# Side-chain substitutions in a minibinder against pistachio vicilin

The target was the cupin type-1 domain of vicilin Pis v 3.0101 from Pistacia vera: TFNLFKKDPSQSNNYGQLFESEFKDYPPLQELDIMVSYVNITKGGMSGPFYNSRATKIAIVVSGEGRLEIACPHLSSSKNSGQEKSGPSYKKLSSSIRTDSVFVVPAGHPFVTVASGNQNLEILCFEVNAEGNIRYTLAGKKNIIEVMEKEAKELAFKTKGEEV

The starting design was an 85-residue minibinder: MDYFYLNDPYLQEKKLFGAVLAVVRNDDSSVVDKSQIRIALKILRLFDPDVESVEVEKSKDTVYIRIKKKSGEIYEKTFKYVRPN

Predicted starting complex, target first:
């Protein structure tokens, strides 16, 4: 028997804990290509931003309330919008979430979940199409921008690499 | 028999619904086919071997789920959910 909560959390800090299954923990999930995770976000805290390279996340809120924000990387209609003279833009999907809310975050979509100030936000997640998935953190010390060469950062962002 | 365990009775119901949702809302289709039902039942039994059957009706923004256990217990709920278009 595999118990997710007896596993060491994969992330644990002042903003909460994340428990994640791996295929080696419970091999029957590998044949279904599903991973299961549980995040407990401390009240007033936040999870993300990050995106998954392959997996779609289907999530159900177990306890608490808060907000979900997803960056949707697709072109928007430009005719009557304020997007003159530009290429692709992102739309933001923003929603309140509470106990029993369900949400879907497709691969490639950066997102955050924000707990209310009053109660931890606890979410049970299923990651489908999970094999080979990589989580790309977009903020903090291990973000993907950190691995770029200094010179490439300076050309891309028009600043010194140390400032990025 | 090895089971995937969430050691909290409060989570038992959400675990079962979440597993079905993971199988049937992975795509934009409003139709649930036989293979999805077979897969959903397979994963449900990994979490709870007493699951007897599952019934799913899917539309654009909602999913109705009815899970019957061998004991006769019924877990039944309709979910409306948030996703990018």
């Amino acid at each position: 028997t595999f118990n997710l909560f007896k596993k060491d959390p994969s992330q644990s800090n002042n903003y909460g804990q994340l428990f994640e299954s791996e295929f080696k923990d419970y091999p029957p999930l590998q044949e279904l290509d599903i991973m299961v995770s549980y995040v407990n976000i401390t009240k007033g805290g936040m999870s993300g931003p990050f995106y998954n390279s392959r997996a779609t996340k289907i999530a159900i809120v177990v306890s608490g309330e808060g907000r979900l924000e997803i960056a949707c990387p697709h072109l928007s209609s430009s005719k009557n919008s304020g997007q003159e003279k530009s290429g692709p833009s992102y739309k933001k999907l923003s929603s309140s979430i509470r106990t029993d809310s369900v949400f879907v975050v497709p691969a490639g979509h950066p997102f955050v979940t924000v707990a209310s100030g009053n109660q931890n936000l606890e979410i049970l997640c299923f990651e489908v199409n999970a094999e080979g998935n990589i989580r790309y953190t977009l903020a903090g010390k291990k973000n993907i921008i950190e691995v770029m060469e200094k010179e490439a950062k300076e050309l891309a962002f028009k600043t010194k690499g140390e400032e990025v | 028999m090895d089971y995937f365990y969430l050691n909290d009775p409060y989570l038992q119901e959400k675990k079962l619904f979440g597993a079905v949702l993971a199988v049937v809302r992975n795509d934009d289709s409003s139709v649930v086919d036989k293979s999805q039902i077979r897969i959903a039942l397979k994963i449900l039994r990994l979490f709870d071997p007493d699951v007897e059957s599952v019934e799913v009706e899917k539309s654009k923004d909602t999913v109705y789920i009815r899970i019957k256990k061998k004991s006769g217990e019924i877990y039944e709920k309709t979910f409306k959910y948030v996703r990018p278009n």

The site was a largely hydrophobic surface, built around target strand residues Ile58, Ile60, Val62, Val102, Val104, Leu124 and Phe126. The binder's first helix lay across it, with the second helix beside target Leu32 and Ile34. Backbone hydrogen bonds paired the binder's N-terminal loop with target Phe2 and Leu4, and its third strand with target Val102 and Val104.

All structures, and every gain, loss or lack of change in binding, were computed rather than measured. Each step was compared with the template, meaning the best design up to that point.

## The terminal loops and first helix

Step 1 changed Pro84 to Val, and the variant was expected to bind about as well as the template. Proline had nestled among target Ile70, Cys72, Pro106 and His109, whereas valine met target Leu93. One nonpolar contact surface apparently stood in for another, although binder Val82 lost its backbone hydrogen bond to target Val104. Proline was retained.

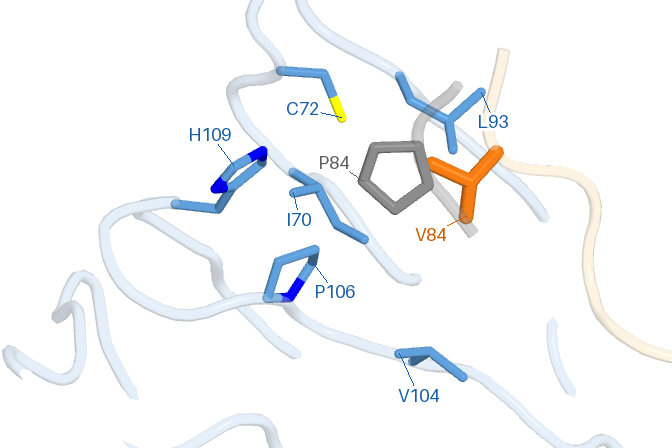
Pro84 to Val, with the old side chain in gray, the new one in orange, and target residues including Ile70, Leu93 and Pro106 in blue. Only one of the repeated predictions is pictured each time, with dashes for its possible hydrogen bonds; some don't hold up in repeat predictions, and the text doesn't count them.

Step 2, Tyr5 to Arg, gave what was expected to be a weaker binder. Tyrosine had rested against target Thr1 and Asn3 while its backbone paired with target Phe2 and Leu4. Arginine kept only the Asn3 contact, and binder Tyr3 switched its backbone pairing from target Phe2 to Leu4, suggesting that the loop had slipped out of register.

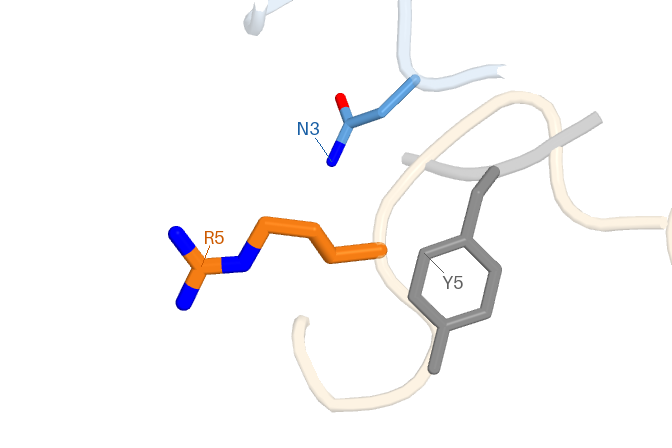
Tyr5 to Arg beside target Asn3, with the old binder overlaid on the new pose.

Step 3 combined Tyr10 to Leu, Gly18 to Ala and Pro84 to Ile, and a far weaker binder was expected. Leu10 lost tyrosine's contact with target Val62 and its hydrogen bond to that residue's backbone, which an aliphatic side chain cannot supply. Ala18 gained contact with target Ile60 and Phe126, and Ile84 lay against target Ile70 and Leu93. Losing the tyrosine was a plausible cause, but no substitution was isolated.

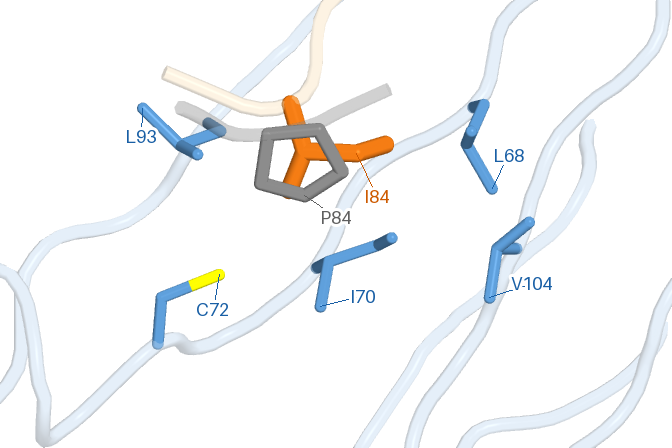
Pro84 to Ile near target Leu68, Ile70 and Leu93, with the old binder overlaid on the new pose.

With Lys14 to Leu, step 4 was expected to yield a far stronger binder. Lysine had lain across target Ile60 and Val62 and formed a salt bridge with target Asp100; leucine kept only Val62. Elsewhere, binder Asn7 gained contacts with target Asn3 and Phe5, and binder Leu21 reached target Ile60. Leucine suits such nonpolar surroundings, but the benefit may have depended on these wider adjustments in this particular design. The variant became the template.

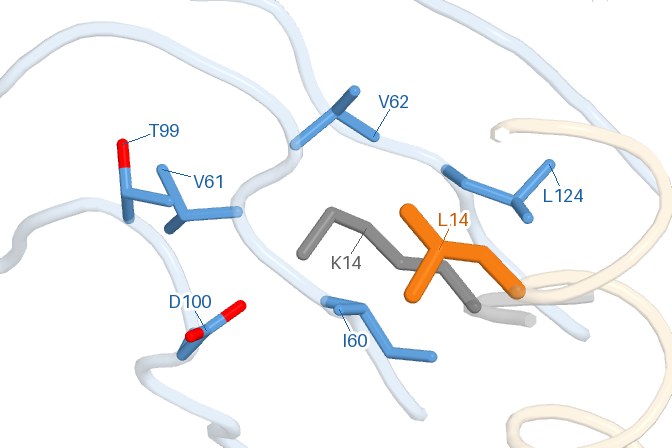
Lys14 to Leu among target Ile60, Val62 and Asp100.

## The loops and second helix

Step 5 changed Met1 to Gly and left the expected binding essentially unchanged. Methionine had held no steady contact and glycine only grazed target Thr1, so the side chain seemed dispensable. The template stayed as it was.

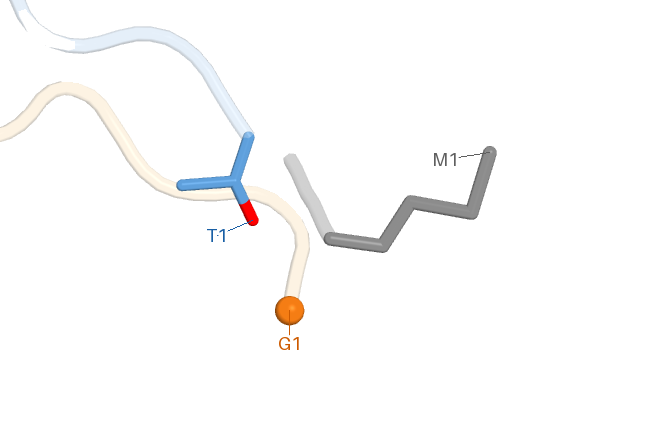
Met1 to Gly beside target Thr1.

Step 6 introduced Leu6 to Phe, Ile43 to Phe and Asn85 to Ser, for a binder expected to be neither stronger nor weaker. Phe6 kept leucine's partners, target Leu4, Phe5 and Leu124. Phe43 added target Leu29 and Phe126 to Leu32 and Ile34, while Ser85 lost a backbone hydrogen bond with target Ser94. Gains and losses may have cancelled, and nothing was carried forward.

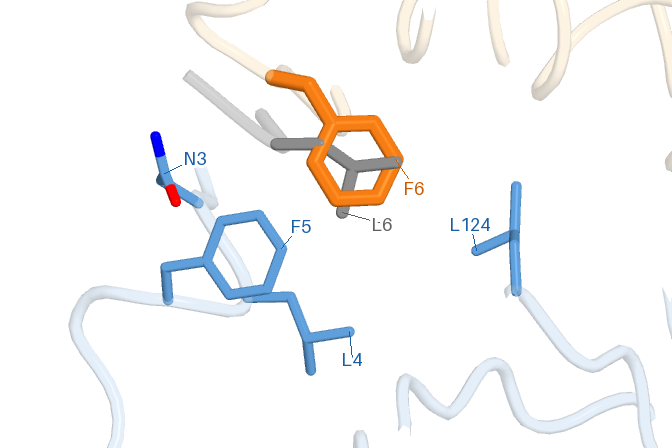
Leu6 to Phe among target Leu4, Phe5 and Leu124.

Step 7 repeated Pro84 to Val on the Leu14 template, and the result was expected to be a weaker binder, though with some doubt. Here proline had touched target Leu68, Leu93, Ser94 and Ser95, of which valine retained only Leu93. Proline's different seating might explain the contrast with step 1.

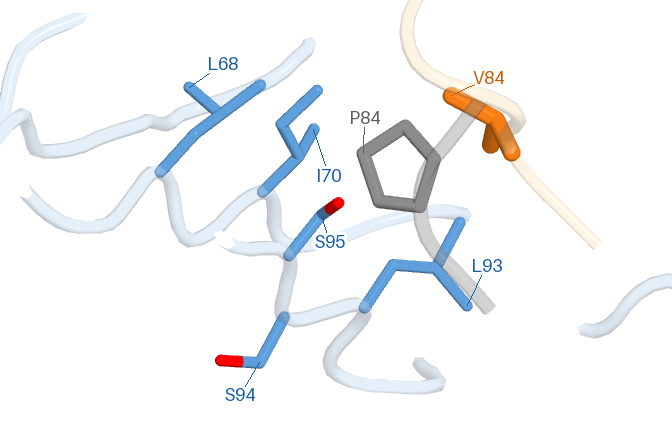
Pro84 to Val near target Leu68, Leu93, Ser94 and Ser95.

In step 8, Leu6 to Phe, Asn7 to Asp and Ile39 to Arg together made little difference to expected binding. Phe6 again occupied leucine's place. Asp7 preserved the hydrogen bond to target Asn3 but lost contact with target Phe5, and neither residue at binder position 39 engaged the target steadily. The set was not adopted.

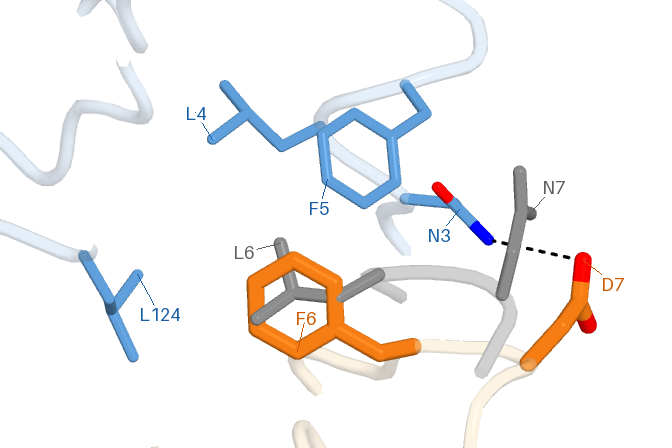
Leu6 to Phe and Asn7 to Asp beside target Asn3, Leu4, Phe5 and Leu124.

Step 9, Lys42 to Trp, was expected to give an equally strong binder. Both side chains leaned on target Leu32, and the large indole found no additional partner, which probably explained the tie. Lysine stayed.

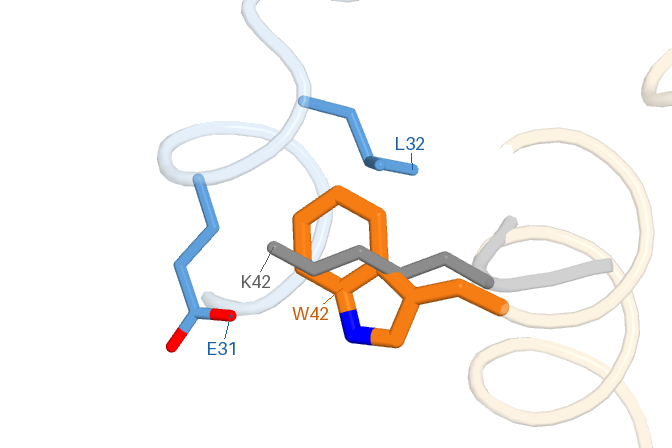
Lys42 to Trp beside target Glu31 and Leu32.

## The target's Phe126 patch and the flanking loops

Step 10 made Met1 to Gly, Lys15 to Leu and Ala19 to Gly, with expected binding level with the template. Leu15 settled against target Leu124 and Phe126, which lysine had only brushed. Removing the methyl group of binder Ala19, however, nearly abolished that position's contact with target Phe126, possibly offsetting the gain. Gly1 made only glancing contacts, and the template was unchanged.

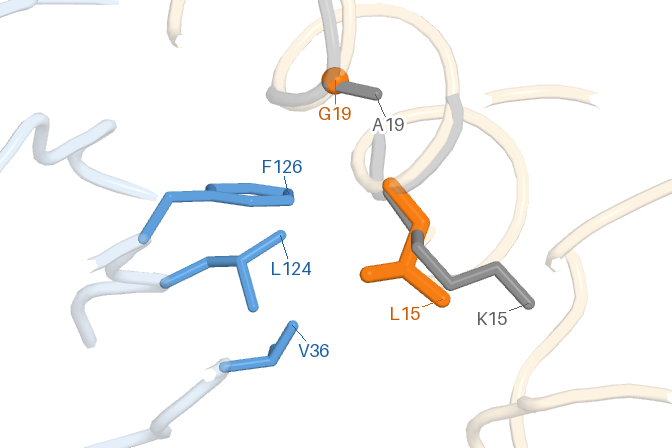
Lys15 to Leu and Ala19 to Gly near target Val36, Leu124 and Phe126.

After Asn7 to His in step 11, a weaker binder was expected. Histidine still hydrogen-bonded to target Asn3 but lost target Phe5, and neighbouring binder Leu6 lost target Leu124. Aspartate had also given up Phe5 in step 8 without evident cost, so the bulk of the ring seemed the likelier problem.

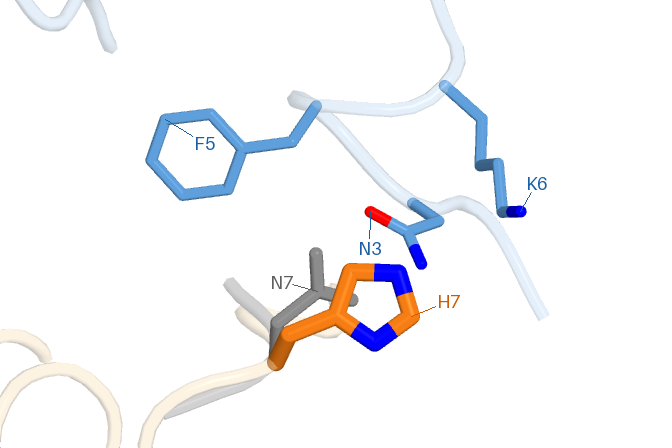
Asn7 to His beside target Asn3, Phe5 and Lys6.

Step 12 changed Pro84 to Leu and was expected to leave binding much the same. Leucine preserved contact with target Leu68, Leu93 and Ser94, losing Ser95. Its longer reach may have covered this patch better than valine had on the same template. Proline remained.

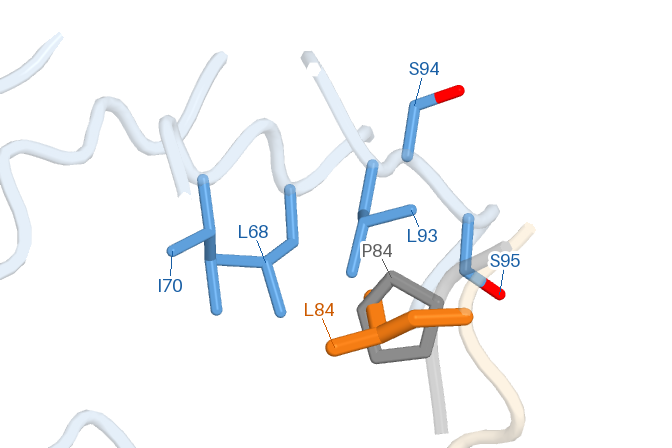
Pro84 to Leu near target Leu68, Leu93 and Ser94.

Step 13 brought together Leu6 to Phe, Lys15 to Leu and Ile39 to Arg, and the design was expected to be a slightly stronger binder. Leu15 again covered target Leu124 and Phe126, now with binder Ala19 intact. Phe6 kept leucine's partners, and Arg39 had no steady contact. Since those two substitutions had appeared in the neutral step 8, hydrophobic burial by Leu15 was a reasonable but unproven explanation. All three entered the template.

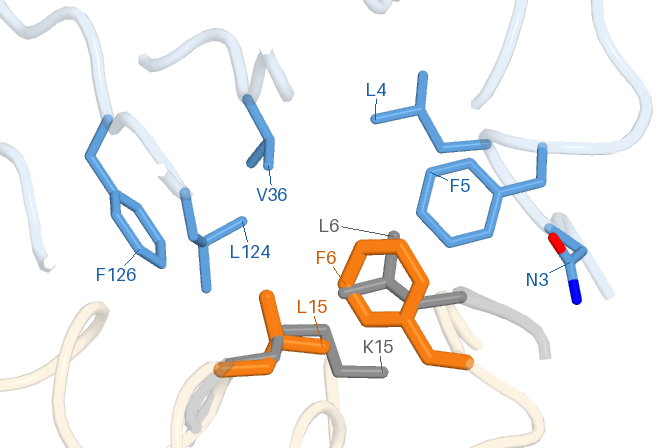
Leu6 to Phe and Lys15 to Leu with target Leu4, Phe5, Leu124 and Phe126.

## The third strand and central sheet

Step 14 comprised Tyr3 to His, Asn26 to Leu and Arg83 to Asp; the product was expected to be a weaker binder. His3 maintained backbone pairing with target Phe2 but lost tyrosine's contact with target Thr1. Binder Asn26 and Arg83 had both rested on target Val104, whereas Leu26 only skimmed it and the short Asp83 had no steady partner. Each position lost contact, so the cost could not be assigned to one.

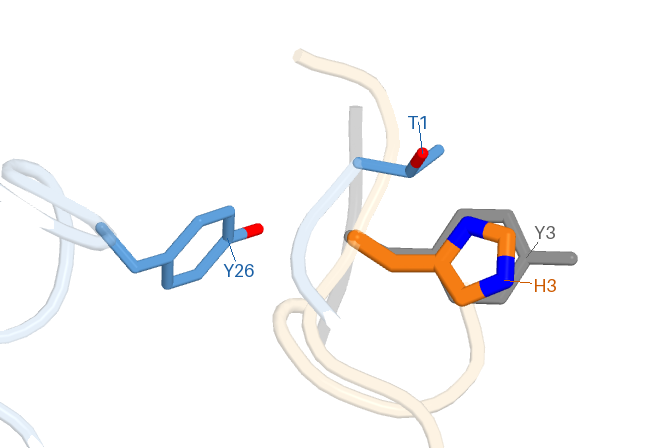
Tyr3 to His near target Thr1 and Tyr26.

Leu21 to Met, Ile43 to Trp and Val82 to Tyr, in step 15, were expected to make a weaker binder. Met21 retained target Ile60 and Val102, and Trp43 extended beyond target Leu32 to Ile34 and Val128. Tyr82 preserved the strand pairing and exchanged target Phe103 for Leu68, Leu93 and a hydrogen bond to the Ser94 backbone. These contacts did not readily explain the decline, although binder Tyr81 and Pro84 lost target Val104 and Ile70, respectively, perhaps through crowding.

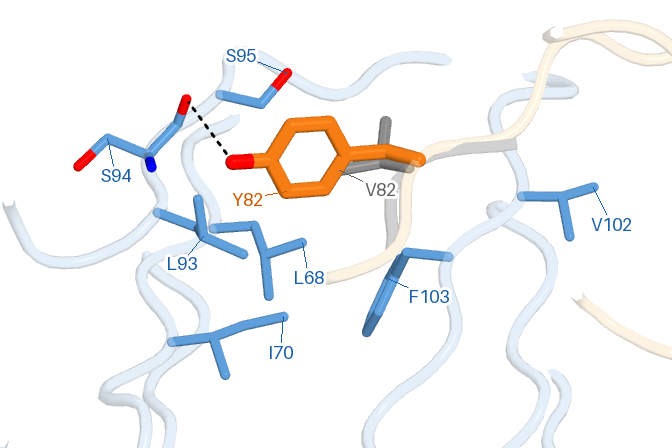
Val82 to Tyr among target Leu68, Leu93, Ser94 and Phe103.

Step 16 joined Met1 to Gly, Asn7 to Asp and Arg25 to Leu, and a stronger binder was expected. Arginine had lacked a steady partner, but Leu25 lay against target Ile58 and Val104, matching an aliphatic side chain to an aliphatic surface. Asp7 turned a marginal contact with target Asn3 into a hydrogen bond, while Gly1, like methionine, hardly reached target Thr1. Glycine alone had been neutral in step 5, which pointed to Leu25, Asp7 or both. The template took all three substitutions.

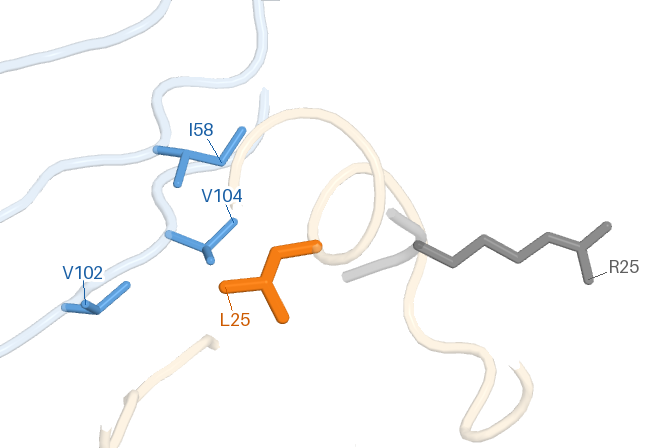
Arg25 to Leu beside target Ile58, Val102 and Val104.

Step 17 returned Leu14 to Lys, with no appreciable change in expected binding. Lysine gave up target Val62 and restored the salt bridge to target Asp100, while binder Tyr10 moved its hydrogen bond from that aspartate to the target Val62 backbone. The two arrangements appeared comparable here, suggesting that leucine's large advantage in step 4 had depended on the surrounding sequence. Leucine was kept.

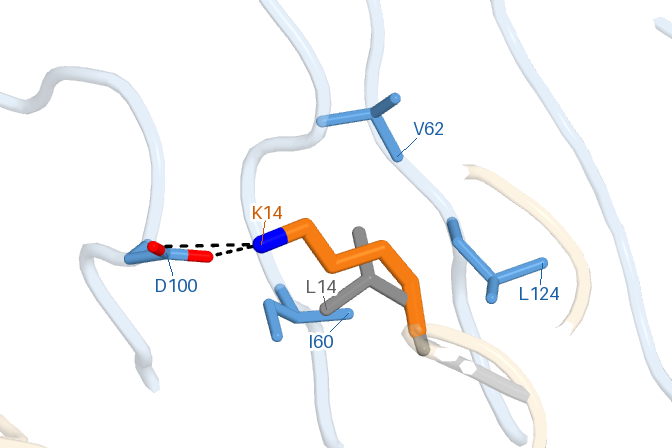
Leu14 to Lys among target Ile60, Val62 and Asp100.

## The whole interface

The best design overall came from step 16: GDYFYFDDPYLQELLLFGAVLAVVLNDDSSVVDKSQIRRALKILRLFDPDVESVEVEKSKDTVYIRIKKKSGEIYEKTFKYVRPN

It differed from the start by Gly1, Phe6, Asp7, Leu14, Leu15, Leu25 and Arg39. It was expected to be a far stronger binder than the starting design, and its interface was modelled with confidence.

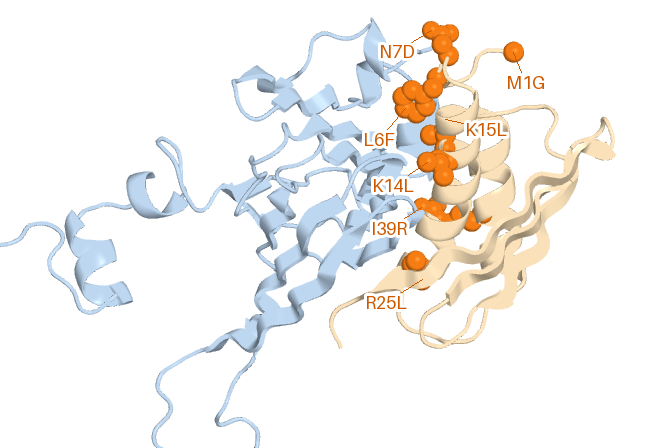
The final complex, with the target in pale blue, the binder in pale orange and side chains that differ from the start as orange spheres.

The predictions favored a hydrophobic helix face held between two stretches of backbone pairing. On that face, binder Leu11 met target Phe5, Tyr38 and Val62; binder Leu15 and Ala22 covered target Phe126; and binder Leu21 and Leu25 spanned target Ile58, Ile60, Val102 and Val104. Binder Tyr10 supplied both a ring and a hydrogen bond, while position 14 preferred leucine early but accepted lysine later. On the second helix, binder Ile43, Leu46 and Phe47 provided nonpolar cover around target Leu29 and Leu32.

At the edges, the favored binder had aromatic residues at positions 3 to 5 along the target's N-terminus, leucine or phenylalanine at 6, and a small hydrogen-bonding side chain at 7. It kept Val82 paired with target Val102 and Val104, followed by proline, or comparably leucine, at 84. The predictions argued against arginine at binder position 5, histidine at 7 and, less firmly, valine at 84. They also disfavored combinations that removed Tyr10 or loosened contact with target Val104, and variants with larger aromatics at binder positions 42, 43 or 82 showed no predicted advantage.